User: What is the target?

Expert: It is a carrier domain-containing protein from Actinomycetes, possibly just one domain of it.

User: Here are the sequences, with a 94-residue minibinder as the starting design.

Target: MSNDVELEIMRYLESEFEDSGIDRCADIFALGYVNSLFALELVTFVERRFDITIGTDDLDLDNFRSVEAMARLVGTIRAAAGR

Starting binder: HRRRREEEEEARRRARRFRRRLLDAIDEYIRDNDLDEEERELMREFRRAVERVPDRLLNLEEDNFPQVIEFLYGGPLSPEQLERIRKFVRRFLQ

Co-folded model of the target and the binder:
């Protein structure tokens, strides 16, 4: 896997859920791993780890539904900031 | 640097006032309406999310609240649930 962002998100989720081998495309909301409290913790983690600002308009289940989705969001925000 | 700090402090104060008003409005809605158990739990979950969202993300507008509400709830909402929250938020924003 060549996407370091995905790897870091995957490690975080595996640590938080105490579950190894979470698929990069798995829907973590449908699997029951995420509730309203953890959803906000995800935002904080992604912002701090990748040094980006997630805005209210980025708060969309589709952006946080999987490791792959969050990595795409990081890439999109970085591109918009010119970084 | 000083002007930026002052602007950030003012923004945080506005967000704290907005949050307080929103939480109070949610509490009043739950108290003053004859909600069934499902609606009451929906509004309680929404209230919990509002308590914990960072100040800068608590910027609910008519354009963004459907997807933001589902995110704060922590899962997809039915069309009926979304409409109930939409009506509440719309009235609150007016």
């Amino acid at each position: 896997m060549s996407n370091d962002v995905e790897l870091e998100i995957m490690r975080y989720l595996e640590s938080e859920f105490e579950d190894s081998g979470i698929d990069r495309c798995a829907d973590i909301f449908a699997l029951g791993y995420v509730n309203s409290l953890f959803a906000l913790e995800l935002v904080t983690f992604v912002e701090r780890r990748f040094d980006i600002t997630i805005g209210t308009d980025d708060l969309d289940l589709d952006n946080f539904r999987s490791v792959e989705a969050m990595a795409r969001l990081v890439g999109t925000i970085r591109a918009a900031a010119g970084r | 640097h000083r002007r930026r700090r002052e602007e950030e402090e003012e923004a945080r104060r506005r967000a704290r006032r907005f949050r307080r008003r929103l939480l109070d409005a949610i509490d009043e809605y739950i108290r003053d309406n004859d909600l069934d158990e499902e609606e009451r739990e929906l509004m309680r979950e929404f209230r919990r999310a509002v308590e914990r969202v960072p100040d800068r993300l608590l910027n609910l507008e008519e354009d963004n609240f459907p997807q933001v509400i589902e995110f704060l709830y922590g899962g997809p909402l039915s069309p009926e649930q979304l409409e109930r929250i939409r009506k509440f938020v719309r009235r609150f924003l007016q």

Where does it sit?

Expert: On a largely helical target surface where Leu37, Ala39, Leu40, Val43, Leu59, Leu61 and Phe64 form a hydrophobic patch, bordered by Glu47 and the loop around Ile54. The binder presents helices 2 and 3 and their connecting loop. All structures and binding outcomes here are computed, with no experiment behind them.

User: The starting design is the current lead. What do R52I and Q67F do to it?

Expert: They are predicted to diminish binding sharply. In helix 2, binder Arg52 lies against target Leu37; in helix 3, Gln67 meets target Asp60, an acid that may suit phenylalanine poorly. The mutant cannot be placed reliably, so its contacts are unknown.

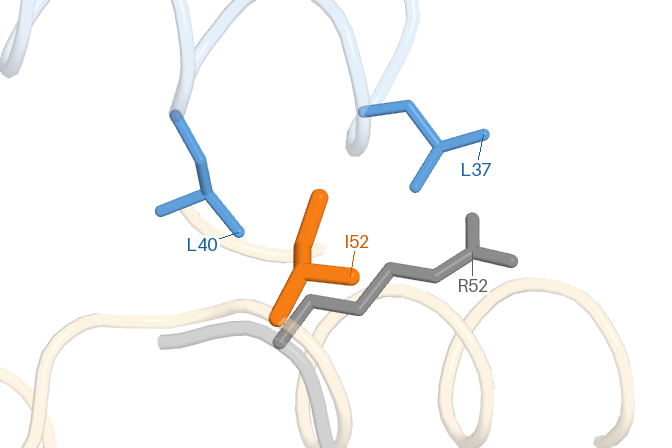
R52I near target Leu37 and Leu40, with the old side chain gray, the new one orange and target residues blue. Dashes in these pictures mark polar contacts in a single prediction; the description keeps to bonds found in a majority of the models.

User: And Q67E with F71Y?

Expert: A large predicted loss, with no dependable structure. Binder Phe71, in helix 3, nestles among target Ala39, Val43, Leu59 and Phe64. Tyrosine could bury a hydroxyl there, while Glu67 could repel target Asp60.

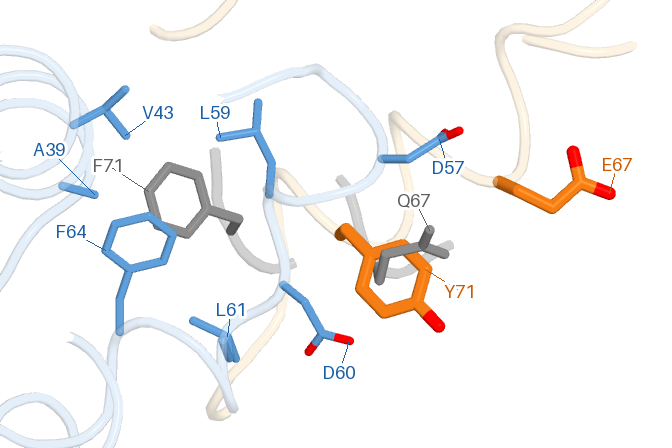
F71Y and Q67E, overlaid on the earlier pose, near target Val43, Leu59, Asp60 and Phe64.

User: What about A49W and R56K?

Expert: The calculation strongly disfavors them and leaves the pose uncertain. The binder's loop residue Arg56 forms a salt bridge with target Glu47 and hydrogen-bonds to the target's Ile54 backbone. Lysine may not manage both, and tryptophan may crowd helix 2, where Ala49 has no lasting contact.

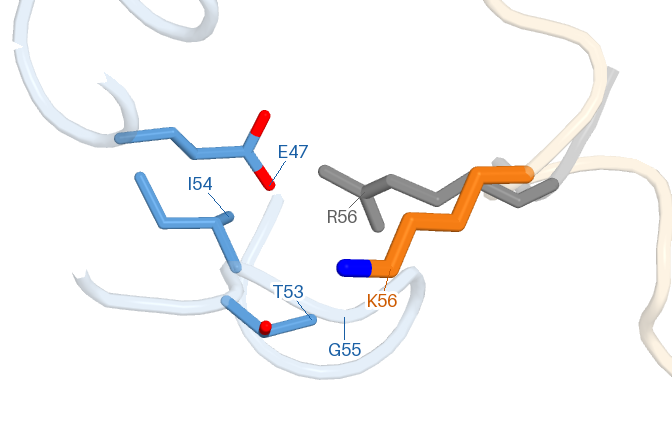
R56K, overlaid on the earlier pose, near target Glu47 and Ile54.

User: How do N64D, L72F, G74M and P76M fare?

Expert: They are computed to be very unfavorable, without a trustworthy pose. Binder Asn64 hydrogen-bonds to target Asp57, which aspartate could repel. Binder Leu72 and Pro76 rest on target Leu40 and Leu61, respectively, and Gly74 skims the surface, so larger residues may not fit.

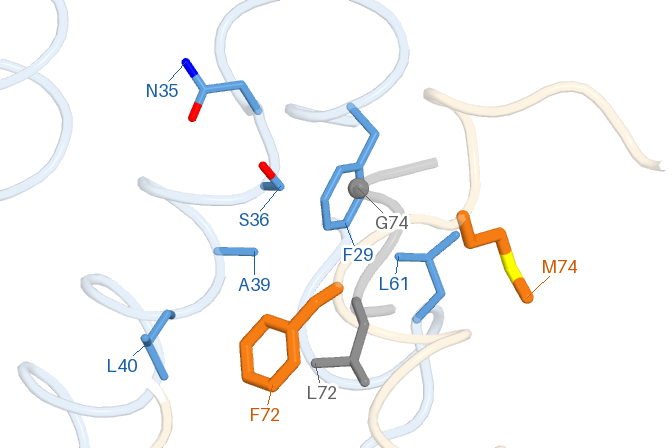
L72F and G74M near target Phe29, Ser36 and Leu40.

User: R56Q with Y73L?

Expert: A predicted loss, again without a reliable placement. Glutamine cannot keep the salt bridge to target Glu47, and leucine replaces a helix 3 ring that grazes target Ser36. Either could matter.

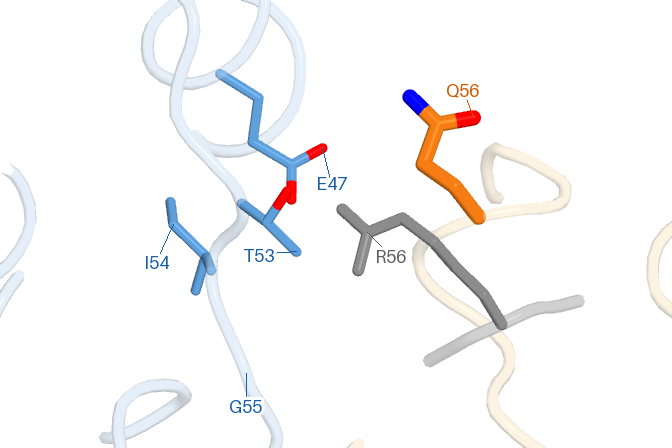
R56Q near target Glu47 and Ile54.

User: What happens with N64Q and F71E?

Expert: The pair is predicted to diminish binding greatly, and no clear pose emerges. Glutamine lengthens the binder's link to target Asp57, but the likelier problem is replacing Phe71 with a charge in the hydrophobic patch.

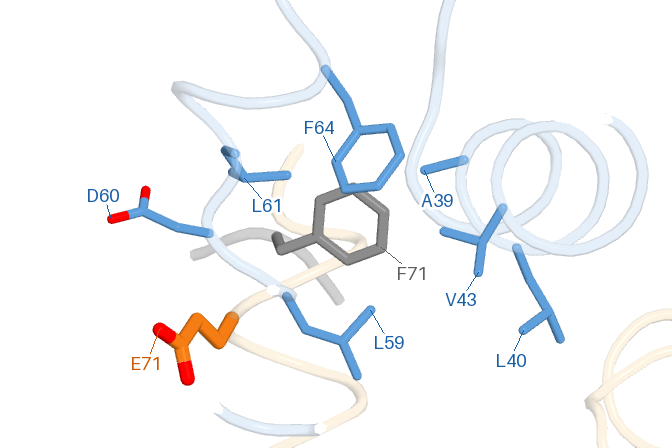
F71E near target Val43, Leu59 and Phe64.

User: And E45R, Q67D, F71E and G74E?

Expert: These are heavily disfavored by the calculation, with the pose unresolved. Binder Glu45 has no stable contact to lose. The other changes add acids to helix 3, plausibly at odds with the hydrophobic patch and target Asp60.

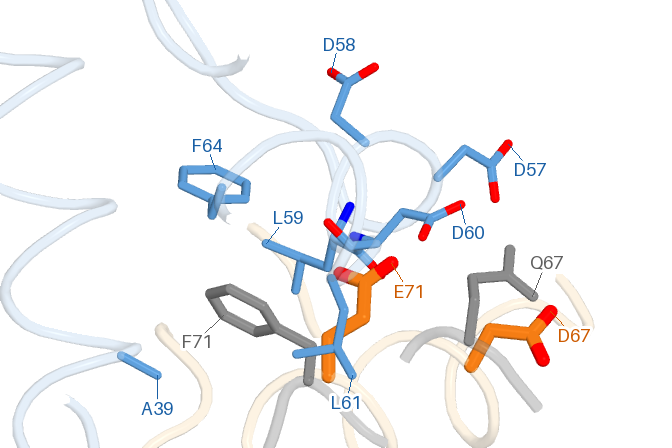
F71E and Q67D, overlaid on the earlier pose, near target Leu59, Asp60 and Phe64.

User: How about E45Y, R52Y, N64D and E70R?

Expert: The predicted loss is large. The changes affect the binder's contacts from Arg52 to target Leu37, Asn64 to target Asp57 and Glu70 to target Leu61. Without a credible structure, the cause stays open.

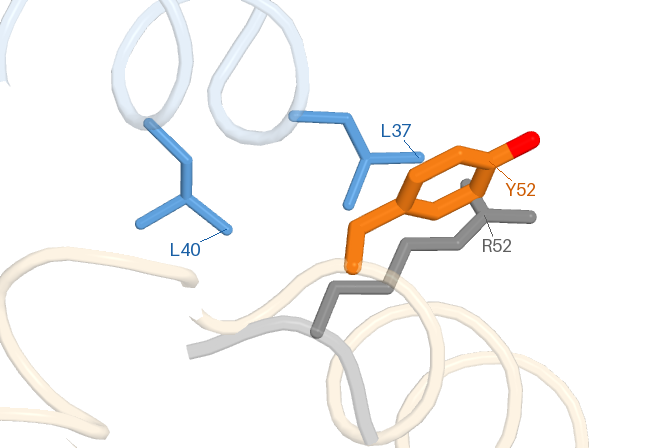
R52Y near target Leu37 and Leu40.

User: What of E45A, R52I, P54R and R56Q?

Expert: They are computed to be strongly unfavorable, leaving the placement in doubt. Besides altering helix 2, they remove the salt bridge to target Glu47 and replace binder Pro54, near target Leu40, perhaps loosening the loop.

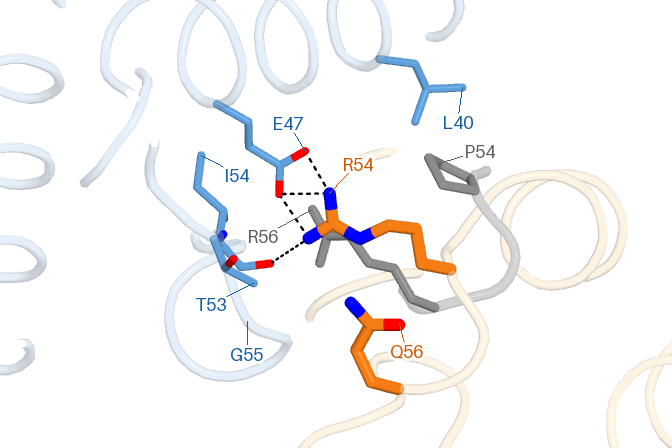
R56Q and P54R near target Leu40, Glu47 and Ile54.

User: What do A49V, L57Y, Y73F and I85L do?

Expert: They are predicted to boost binding, and this mutant becomes the current lead. Binder Val49 reaches target Ser36 and Leu37, which alanine does not steadily do. In the loop, Tyr57 keeps leucine's contact with target Leu59 and trades a hydrogen bond with target Thr56 for one to the target's Ile54 backbone. Binder Phe73 settles against target Ser36, while Leu85 in helix 4 stays clear. A closer fit may explain the gain, though no change can be credited alone.

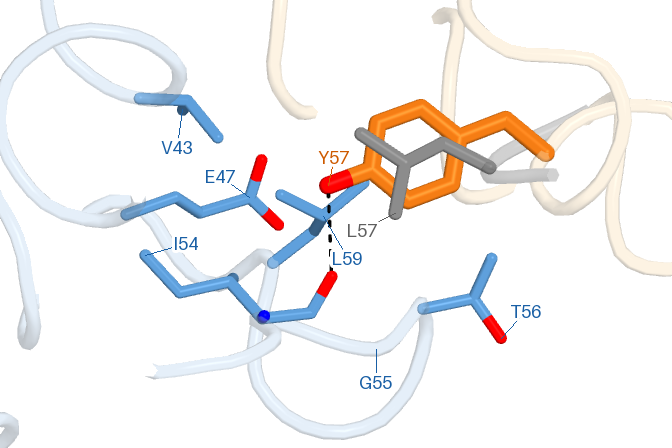
L57Y near target Val43, Ile54, Thr56 and Leu59.

User: And V53L with R56H?

Expert: A predicted gain, carried forward as the current lead. Binder Leu53 offers target Leu40 a larger hydrophobic side chain than valine. His56 gives up arginine's salt bridge and backbone bond, but hydrogen-bonds to target Glu47 and stays against target Thr53. Binder Tyr57 and Val68 also reach target Val43 and Leu59, respectively, suggesting a snugger fit.

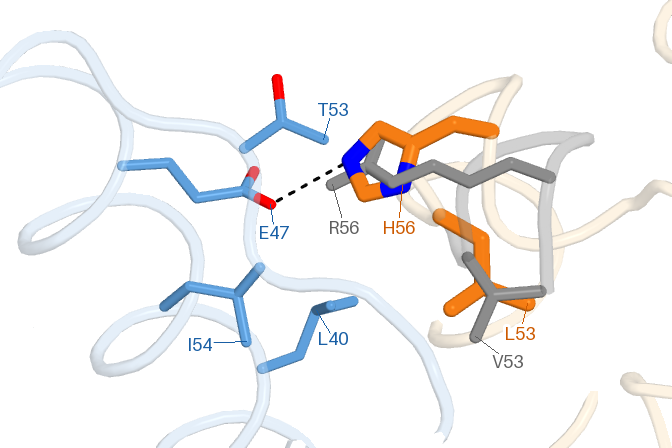
R56H and V53L near target Leu40, Glu47 and Thr53.

User: What about Y57V, N64Y, F71R and L72Y?

Expert: The calculation disfavors them severely and finds no convincing pose. Valine cannot make Tyr57's side-chain hydrogen bond, and Tyr64 adds bulk beside target Thr56. Binder Arg71 and Tyr72 bring polar groups toward target Val43 and Leu40, where burial is probably costly.

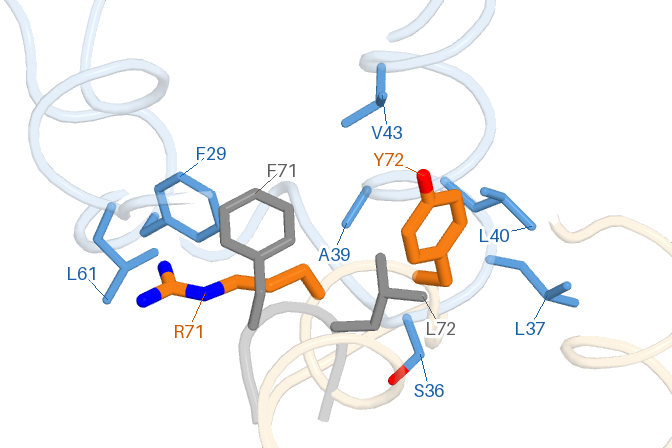
F71R and L72Y, overlaid on the earlier pose, near target Ala39, Leu40 and Val43.

User: N64Q with E70D?

Expert: Predicted binding is essentially unchanged, so the current lead stays. Binder Gln64 hydrogen-bonds to target Thr56, which asparagine simply touches, and neither acid at binder position 70 holds a contact. An extra hydrogen bond need not bring a gain.

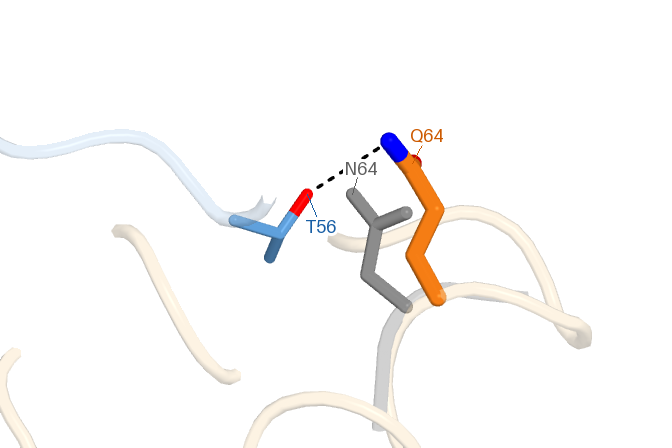
N64Q beside target Thr56.

User: How do E45A, R48K, Y57I and P76S fare?

Expert: They are computed to be highly unfavorable. Binder Ala45 loses target Leu37, though Lys48 retains it, and Ser76 loses proline's contact with target Asn35. Binder Ile57 keeps target Leu59 but gives up target Val43 and the Ile54 backbone bond. The interface seems to thin in several places.

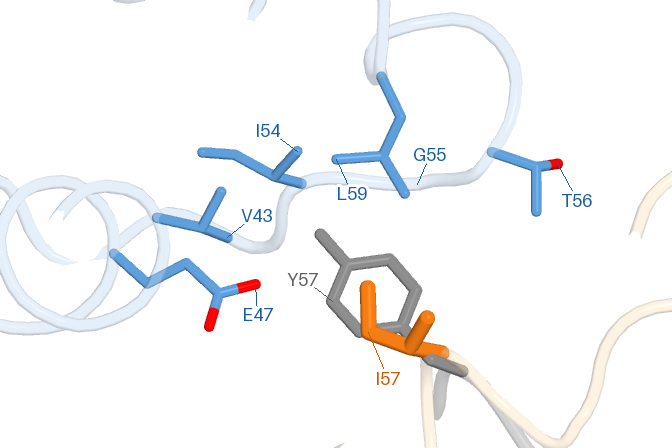
Y57I near target Val43, Ile54 and Leu59.

User: And N64Q with P66L?

Expert: This pair is favored by the calculation and becomes the current lead. The contacts do not explain why: binder Gln64 only brushes target Thr56, less closely than asparagine, and position 66 stays off the interface. Replacing proline might steady helix 3, but that is conjecture.

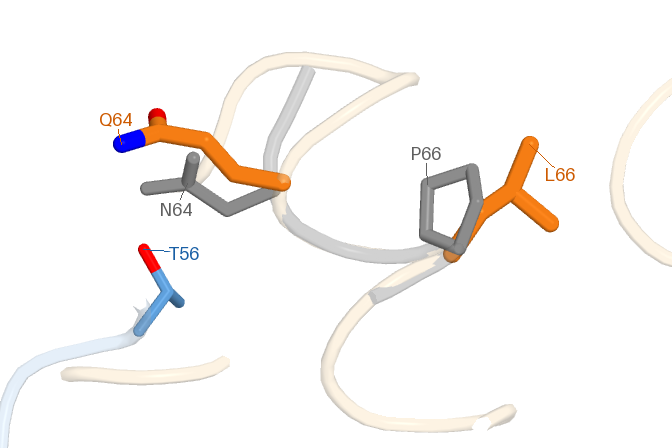
N64Q and P66L, with target Thr56.

User: What do L42A and R48E do?

Expert: They are computed to be about neutral and are not kept. Binder position 42 makes no lasting contact, and Glu48 leans on target Leu37 as arginine does, suggesting that reach matters more than charge. Target Ser36 gains hydrogen bonding with binder Glu45 but loses it with Leu72.

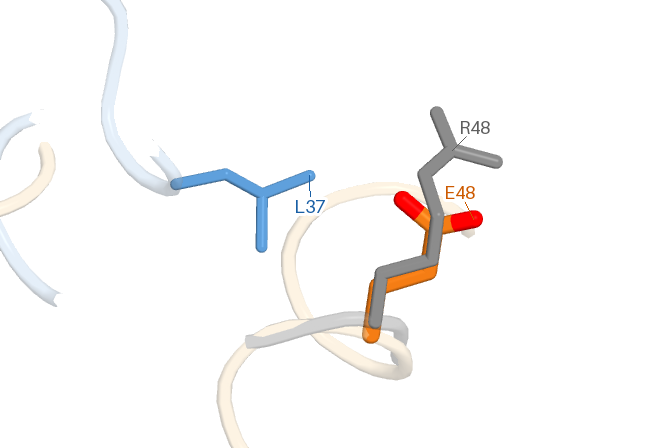
R48E beside target Leu37.

User: R5E and E28D?

Expert: There is no real predicted difference, and the current lead stands. Both positions are in binder helix 1, without steady target contact before or after.

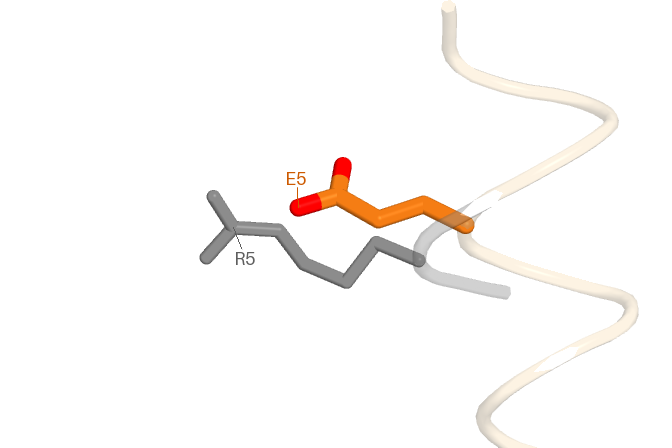
R5E, with no target residue close enough to draw.

User: What about V49A, Y57L, E61D and Q64E?

Expert: They are predicted to diminish binding substantially. Binder Ala49 largely withdraws from target Ser36 and Leu37. Leu57 keeps target Leu59 but loses the Ile54 backbone bond, which binder His56 picks up. Binder Asp61 and Glu64 make little or no contact, so the reversals at 49 and 57 are the likelier causes.

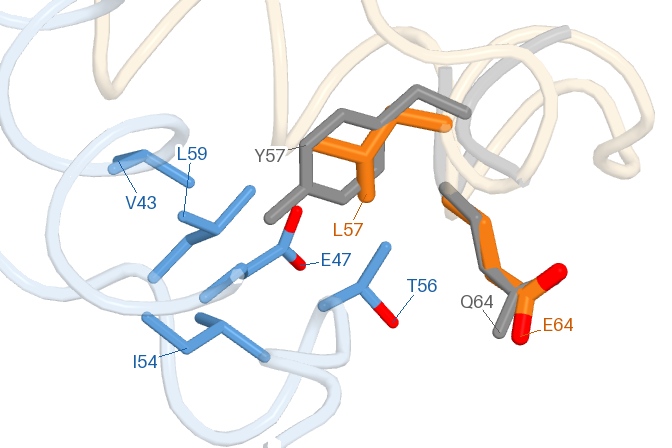
Y57L and Q64E near target Ile54, Thr56 and Leu59.

User: And R48T with L53F?

Expert: A predicted loss. The shorter binder Thr48 scarcely reaches target Leu37. Binder Phe53 still meets target Leu40, but its bulk may shift the loop: His56 leaves target Thr53, and Tyr57 loses target Ile54 and Leu59 while gaining Leu40.

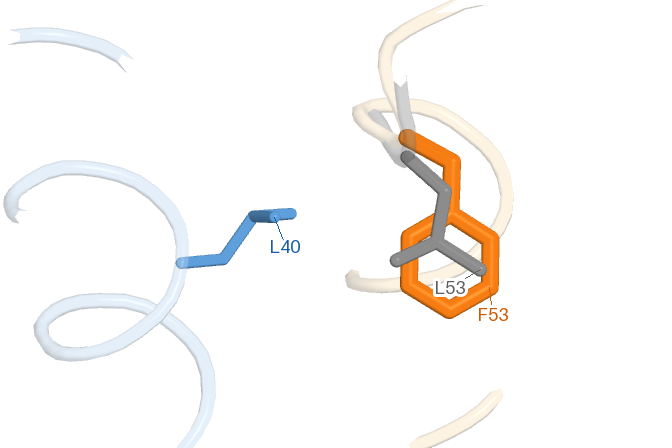
L53F beside target Leu40.

User: Which design is best overall?

Expert: The one carrying A49V, V53L, R56H, L57Y, N64Q, P66L, Y73F and I85L. It shows a large predicted gain over the start, with a confidently modelled interface.

Final binder: HRRRREEEEEARRRARRFRRRLLDAIDEYIRDNDLDEEERELMREFRRVVERLPDHYLNLEEDQFLQVIEFLFGGPLSPEQLERLRKFVRRFLQ

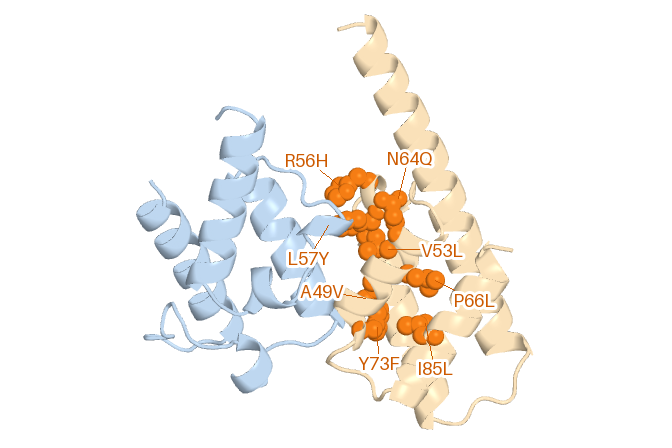
The final complex, target pale blue and binder pale orange, with side chains that differ from the start as orange spheres.

User: What does this target want from a binder?

Expert: The predictions favor a hydrophobic center, though every mutant combines changes, so individual roles are inferred. Binder Phe71 covers target Val43, Leu59, Leu61 and Phe64, with Val68 also on Leu59. Binder Leu53 and Leu72 cover target Leu40, while Val49 and Phe73 fill in around target Ser36. Long side chains at binder positions 45 and 48 reach target Leu37, and Pro54 and Pro76 meet target Thr44 and Asn35.

At the edge, they favor binder His56 hydrogen-bonding to target Glu47, and Tyr57, whose ring lies on target Leu59 while it bonds to the target's Ile54 backbone.

They argue against polar or charged groups at binder position 71, aromatic rings at 53 or 72, returning to aliphatic residues at 57, and shrinking the side chains that face target Leu37.